User: What surface does this minibinder cover on its target, an antibiotic biosynthesis monooxygenase from a Chloroflexota bacterium?

Target: MAKPGGVQPSHPAGLPAQAARGLRGPRALRRTRCLAAGRGRRVSQRATVFLSANPDGVDEVLGLLRAYAEAGPREPGNLRLRVSQDILDPSRFVMCEEWETQEALDAHMTQDHTRAVLAAFGDPELITGTEIWQSFEAAPPGRAA

Starting binder: MKIDLEELKKIYTIGNKPFYLEVENLDDSGKKLIISISQDLADDPFEAMKAFQKLVKEVQKEVLKKLEE

Expert: It covers the target's strand from Thr130 to Ala138, the following loop and neighboring helices. The binder's second strand pairs with that strand, while its second helix lies against target residues including Leu118 and Gln134. All structures and binding effects here are computed predictions, with no experimental measurements behind them.

User: What does Leu21Asp+Val23Leu+Gln60Leu do?

Expert: Leu21 and Val23, in the binder's first strand, have no stable target contacts; helical Gln60 hydrogen-bonds to target Gln45 and rests on Phe136. The mutant is predicted to be very harmful, with no reliable binding position. Asp21 may disrupt the binder's fold, and Leu60 cannot form the side-chain hydrogen bond, but their effects are inseparable.

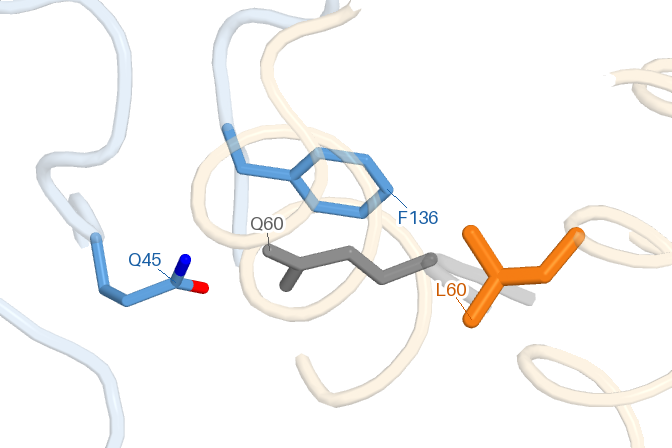
Gln60Leu is overlaid near target Gln45 and Phe136, with the old side chain gray, the new orange and target residues blue. Dashes in these pictures mark polar contacts in a single prediction; the text goes by what most predictions agree on, which may be fewer bonds.

User: And Glu22Leu+Leu33Gln+Ser38Leu?

Expert: These binder strand residues all touch the target: Glu22 forms a salt bridge with Arg31, Leu33 pairs with Ala138's backbone, Ser38 hydrogen-bonds to Ile132's backbone, and both Glu22 and Ser38 contact Trp133. The combination is predicted to be severely harmful. No dependable placement emerges, perhaps because leucines remove polar interactions and crowd the strand.

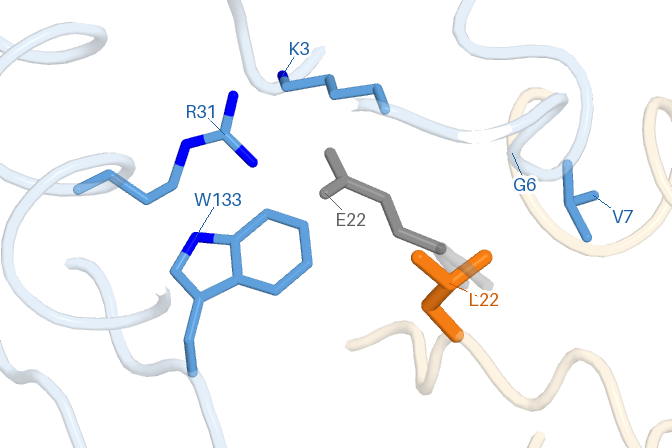
Glu22Leu is overlaid near target Arg31 and Trp133.

User: What about Ser38Tyr alone?

Expert: This replaces the small serine beside target Ile132 and Trp133, and is predicted to be harmful. Tyrosine lies against target Glu131 and Trp133, and the binder shifts, gaining a backbone bond from Gln39 to target Ile132 but bringing Asp40 near the similarly charged target Glu131. The ring may be too bulky here.

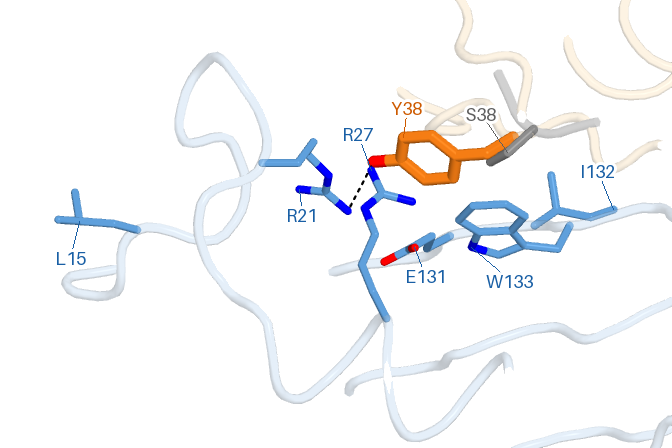
Ser38Tyr is shown with target Glu131, Ile132 and Trp133.

User: And Ser38Gly?

Expert: Removing that side chain, with its hydrogen bond to target Ile132, is predicted to be helpful, making this the current lead. Glycine only grazes the target, but the binder shifts: Tyr20 gains contact with target Trp133, Ile37 with Phe136, and Gln39 pairs with Ile132. Tyrosine also allowed that pairing, so the advantage may be room to settle closely.

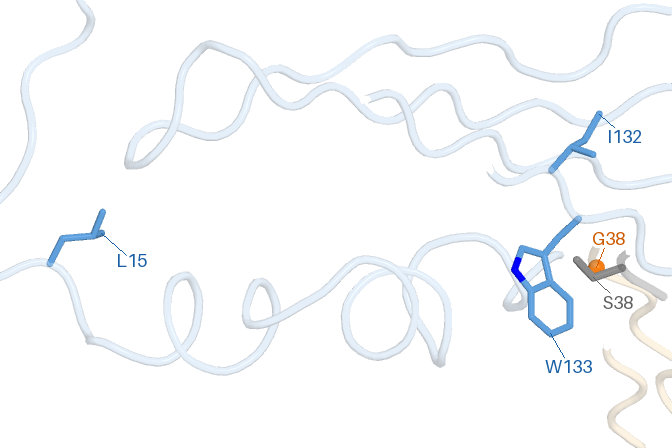
Ser38Gly is shown with target Ile132 and Trp133.

User: How does Tyr20Phe+Phe46Arg+Phe52Met compare with the current lead?

Expert: Tyr20 touches target Glu131 and Trp133. In the binder's helix, Phe46 covers target Arg115, Leu118 and Ala119, and Phe52 covers Ile132, Trp133 and Gln134. Together the swaps are predicted to be very harmful. Phe20 keeps Trp133, but Arg46 finds no lasting contact, Met52 makes only faint ones, and binder Pro45 and Met49 lose target Leu118. Weakened hydrophobic packing is a plausible cause.

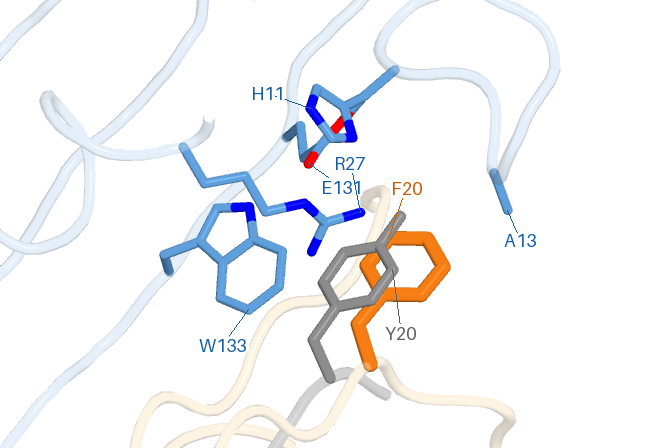
Tyr20Phe is shown with target Glu131 and Trp133.

User: What happens with Gln39Pro?

Expert: Gln39 pairs its backbone with target Ile132. Proline here is predicted to be strongly harmful. It merely brushes target Thr130, and the binder slips, with Lys31 replacing Leu33 opposite target Ala138. Proline lacks a backbone amide hydrogen, which probably breaks the strand pairing.

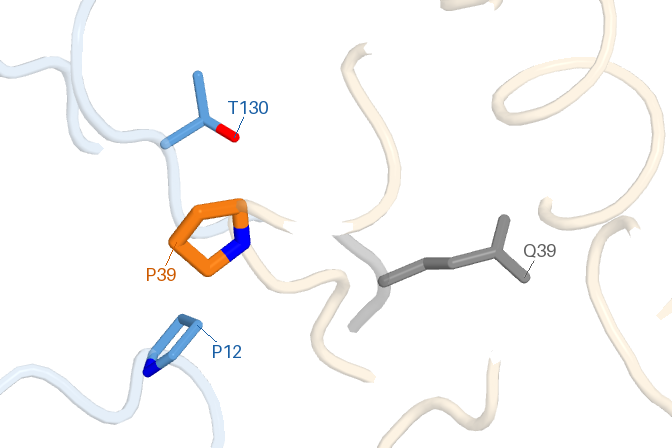
Gln39Pro is overlaid near target Pro12 and Thr130.

User: And Lys32Ser?

Expert: This binder loop lysine only skims target Glu137, Ala138 and Ala139. The swap is predicted to be harmless, and the current lead stays. Serine sits just as loosely near target Ala138, Ala139 and Arg143, suggesting little depends on this side chain in this design.

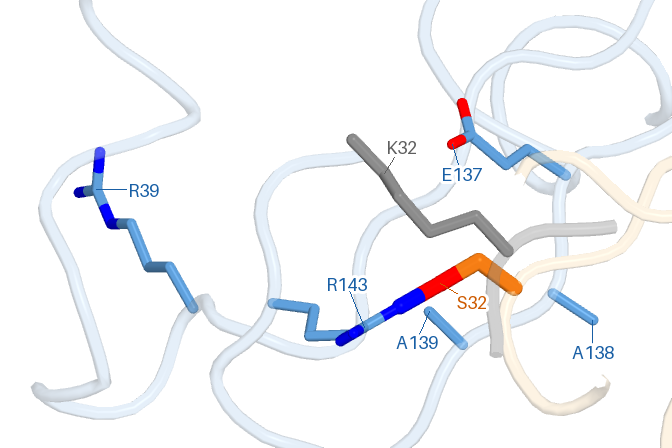
Lys32Ser is shown with target Glu137, Ala138, Ala139 and Arg143.

User: What of Leu41Ser+Pro45Phe+Leu67Lys?

Expert: Loop residue Leu41 nestles against target Phe121, Thr130 and Ile132, also pairing with Thr130's backbone. Helical Pro45 meets target Leu118, Phe121 and Gly122, while Leu67 covers Ala138 through Pro140. This mutant is predicted to be highly harmful. Its position is unresolved; disturbing nonpolar contacts at both ends of the interface could explain that.

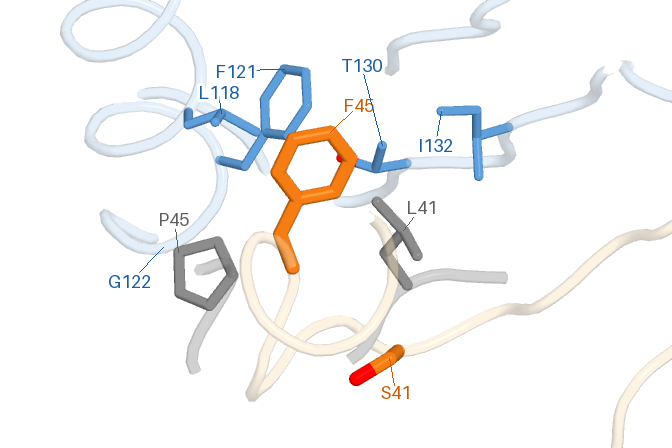
Pro45Phe and Leu41Ser are overlaid near target Leu118, Phe121 and Ile132.

User: And Ile34Glu+Ile35Val+Gln39Met?

Expert: On the binder's pairing strand, Ile34 lightly touches target Leu35 and Ser135 through Glu137, Ile35 pairs with and leans on Phe136, and Gln39 pairs with Ile132. The set is predicted to be helpful and becomes the current lead. Val35 and Met39 preserve those contacts, while Glu34 forms a salt bridge with target Arg46. Binder Lys32 also bridges to target Glu137, and Gln60 hydrogen-bonds to Gln102. Better charge matching may contribute, though no swap is isolated.

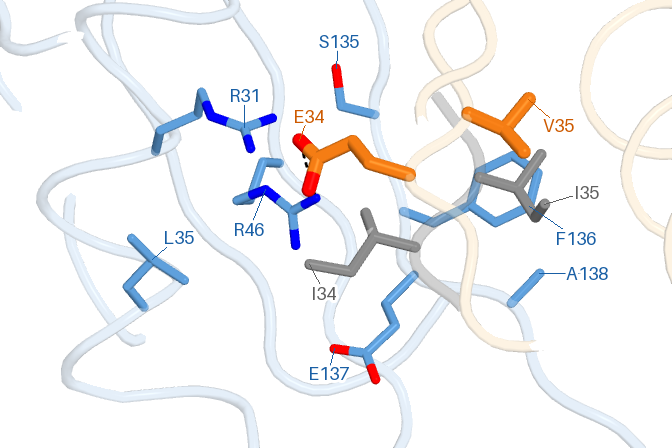
Ile34Glu and Ile35Val are shown with target Arg46, Phe136 and Glu137.

User: What does Gly38Phe+Asp40Ser+Lys57His do?

Expert: Gly38 grazes target Ile132 and Trp133, Asp40 sits near the like charge of Glu131, and helical Lys57 touches Gln102 and forms a salt bridge with Asp106. The mutant is predicted to be very harmful. Ser40 removes the repulsion and His57 hydrogen-bonds to target Asp106, but Phe38 presses on Glu131 and Trp133 while binder Tyr20, Glu22 and Ser36 lose their packing on Trp133. Crowding at 38 is a likely contributor.

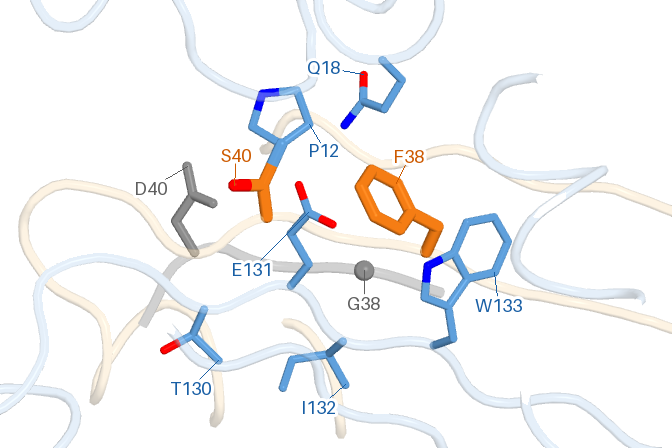
Gly38Phe and Asp40Ser are shown with target Glu131 and Trp133.

User: And Leu33Lys?

Expert: Leu33 pairs its backbone with target Ala138. Lysine is predicted to be harmless, leaving the current lead in place. The pairing survives, presumably because it depends little on the side chain.

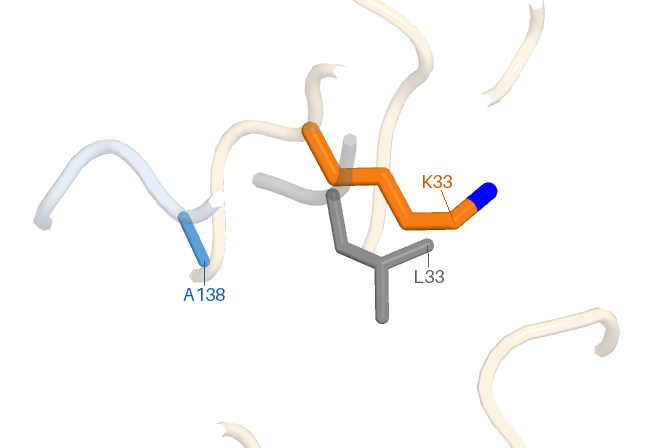
Leu33Lys is shown with target Ala138.

User: How about Val35Phe+Ser36Asp+Gly38Pro?

Expert: In the binder's strand, Val35 pairs with target Phe136, Ser36 hydrogen-bonds to Ser135 and touches Trp133, and Gly38 lies beside Ile132. Changing them together is predicted to be severely harmful. The binder adopts a different position, with none of the new residues holding a contact. Added bulk, charge and proline's rigid backbone could each disturb the pairing.

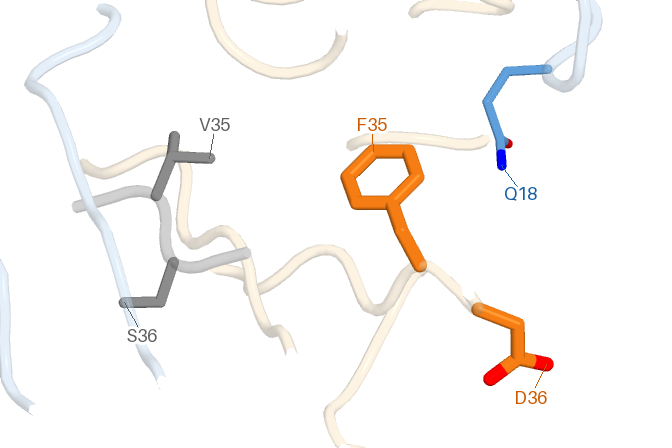
Ser36Asp and Val35Phe are overlaid near target Gln18.

User: What about Phe52Leu?

Expert: The binder's ring spans target Ile132, Trp133 and Gln134. Leucine is predicted to be harmful. Of those it retains only Ile132, and binder Ile37 loses target Phe136, although Val56 gains it. The broad aromatic face seems to fill this space better.

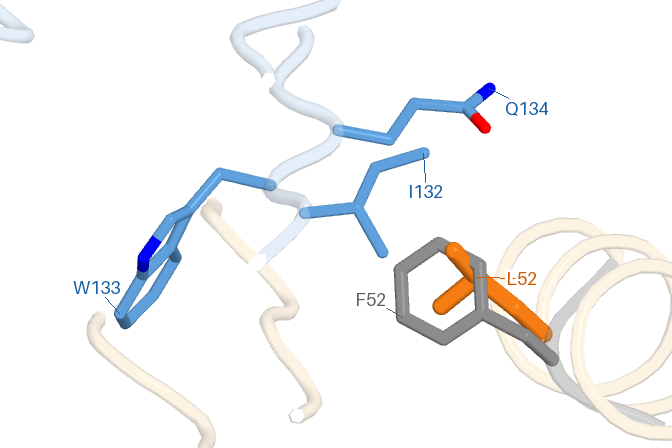
Phe52Leu is shown with target Ile132, Trp133 and Gln134.

User: And Glu34Met+Phe52Arg+Leu64Ile?

Expert: Glu34 bridges to target Arg46, Phe52 covers the target strand, and helical Leu64 just reaches Ala139. This combination is predicted to be harmful. Met34 lies along target Ser135 through Glu137 and Ile64 meets Pro141, but the salt bridge is gone and Arg52 touches only lightly. Either loss could outweigh the new packing.

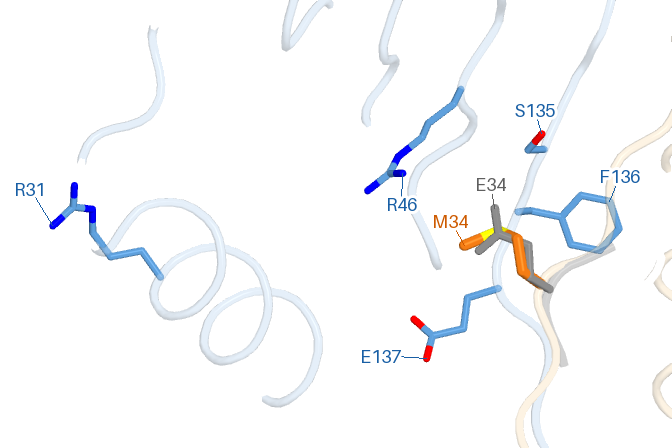
Glu34Met is shown with target Arg46, Ser135, Phe136 and Glu137.

User: What comes of Lys31Val+Val35Lys+Ile37Val?

Expert: Loop residue Lys31 rests on target Pro140. Val35 and Ile37 pair with target Phe136 and Gln134 respectively, and both side chains contact Phe136. The swaps are predicted to be strongly harmful. The binder shifts, Lys35 loses stable contact, and Val31 and Val37 only brush target Ala138 and Ile132. A charge probably suits the nonpolar site at 35 poorly, though it is not tested alone.

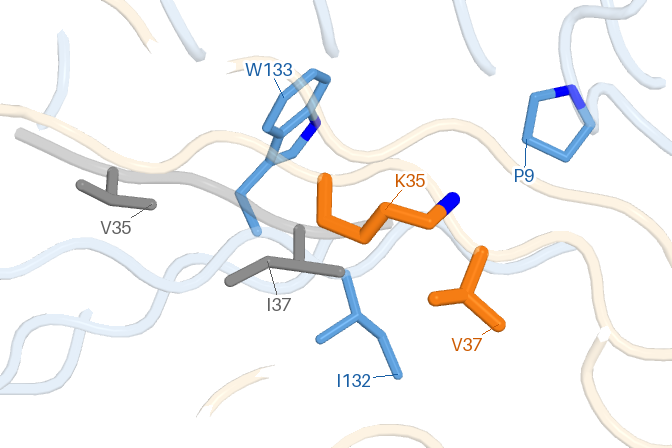
Ile37Val and Val35Lys are overlaid near target Ile132 and Trp133.

User: And Met39Gly?

Expert: Met39 pairs its backbone with target Ile132. Dropping the side chain is predicted to be harmless; the current lead remains. Glycine keeps the pairing despite small rearrangements elsewhere. Considering proline's effect, the backbone appears to be what matters here.

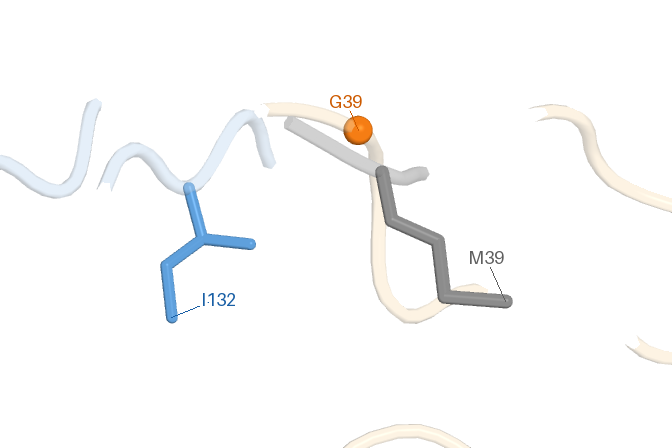
Met39Gly is shown with target Ile132.

User: What about Leu33Phe+Gly38Thr+Val56Ser?

Expert: Leu33 pairs with target Ala138, Gly38 skims Ile132 and Trp133, and helical Val56 contacts Gln134. The mutant is predicted to be very harmful. Phe33 keeps the pairing and Ser56 hydrogen-bonds to target Gln134, but Thr38 meets Glu131 and Trp133, and the shifted binder loses its Tyr20 and Glu22 contacts with Trp133. This again suggests crowding at 38, without isolating it.

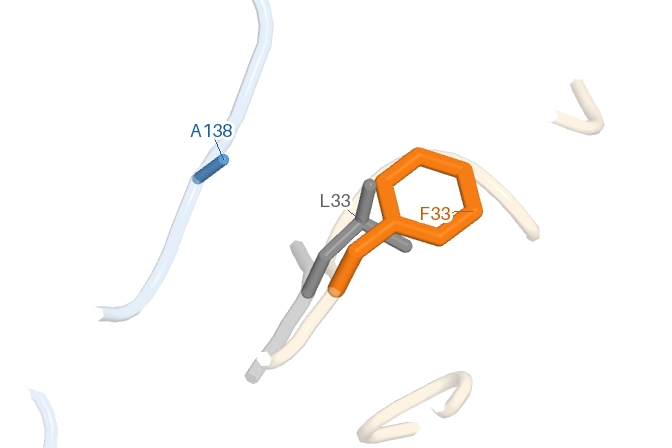
Leu33Phe is overlaid near target Ala138.

User: And Leu33Trp+Pro45Leu+Gln60Met?

Expert: Leu33 pairs with target Ala138, Pro45 fits against Leu118, Phe121 and Gly122, and Gln60 hydrogen-bonds to Gln45 and Gln102 while touching Phe136. These swaps are predicted to be highly harmful. Trp33 still pairs, but Leu45 keeps only target Phe121, Met60 keeps only Phe136, and binder Phe46 loses Arg115. Poorer helix seating and lost hydrogen bonds may share the blame.

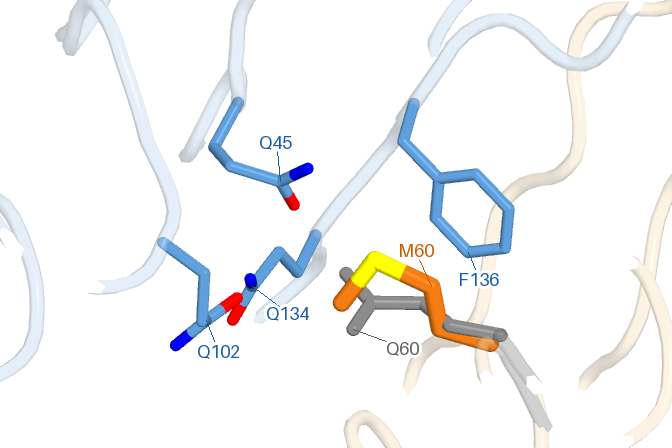
Gln60Met is shown with target Gln45, Gln102, Gln134 and Phe136.

User: Which design comes out best overall?

Expert: The one carrying Ile34Glu+Ile35Val+Ser38Gly+Gln39Met. It is predicted to bind far better than the start, with a confidently modelled interface.

Final binder: MKIDLEELKKIYTIGNKPFYLEVENLDDSGKKLEVSIGMDLADDPFEAMKAFQKLVKEVQKEVLKKLEE

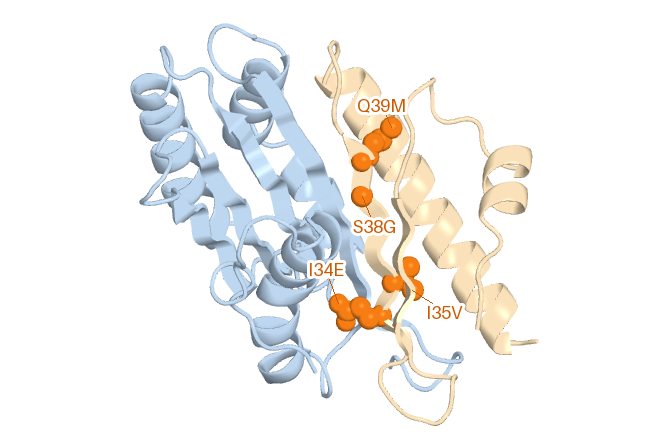
The final complex shows the target in pale blue, the binder in pale orange and side chains changed from the start as orange spheres.

User: So what does this target want from a binder?

Expert: The predictions favor continuous backbone pairing, from binder positions 33, 35, 37, 39 and 41 to target Ala138, Phe136, Gln134, Ile132 and Thr130. Position 33 accepts leucine or lysine, and 39 even accepts glycine. Glycine is preferred at 38, apparently making room around target Trp133, and phenylalanine at 52, across target Ile132 through Gln134.

With less certainty, since the evidence comes from combined swaps, they favor branched nonpolar residues at 35 and 37 against target Phe136, and binder Leu41, Pro45 and Phe46 on the patch around target Leu118 and Phe121. The same caution applies to the polar partners: binder Glu34 for target Arg46, Lys57 for Asp106, and Gln60 for Gln45 and Gln102.

They argue against proline in the pairing strand, bulk at 38, a smaller side chain at 52, and probably charges in place of the nonpolar contacts.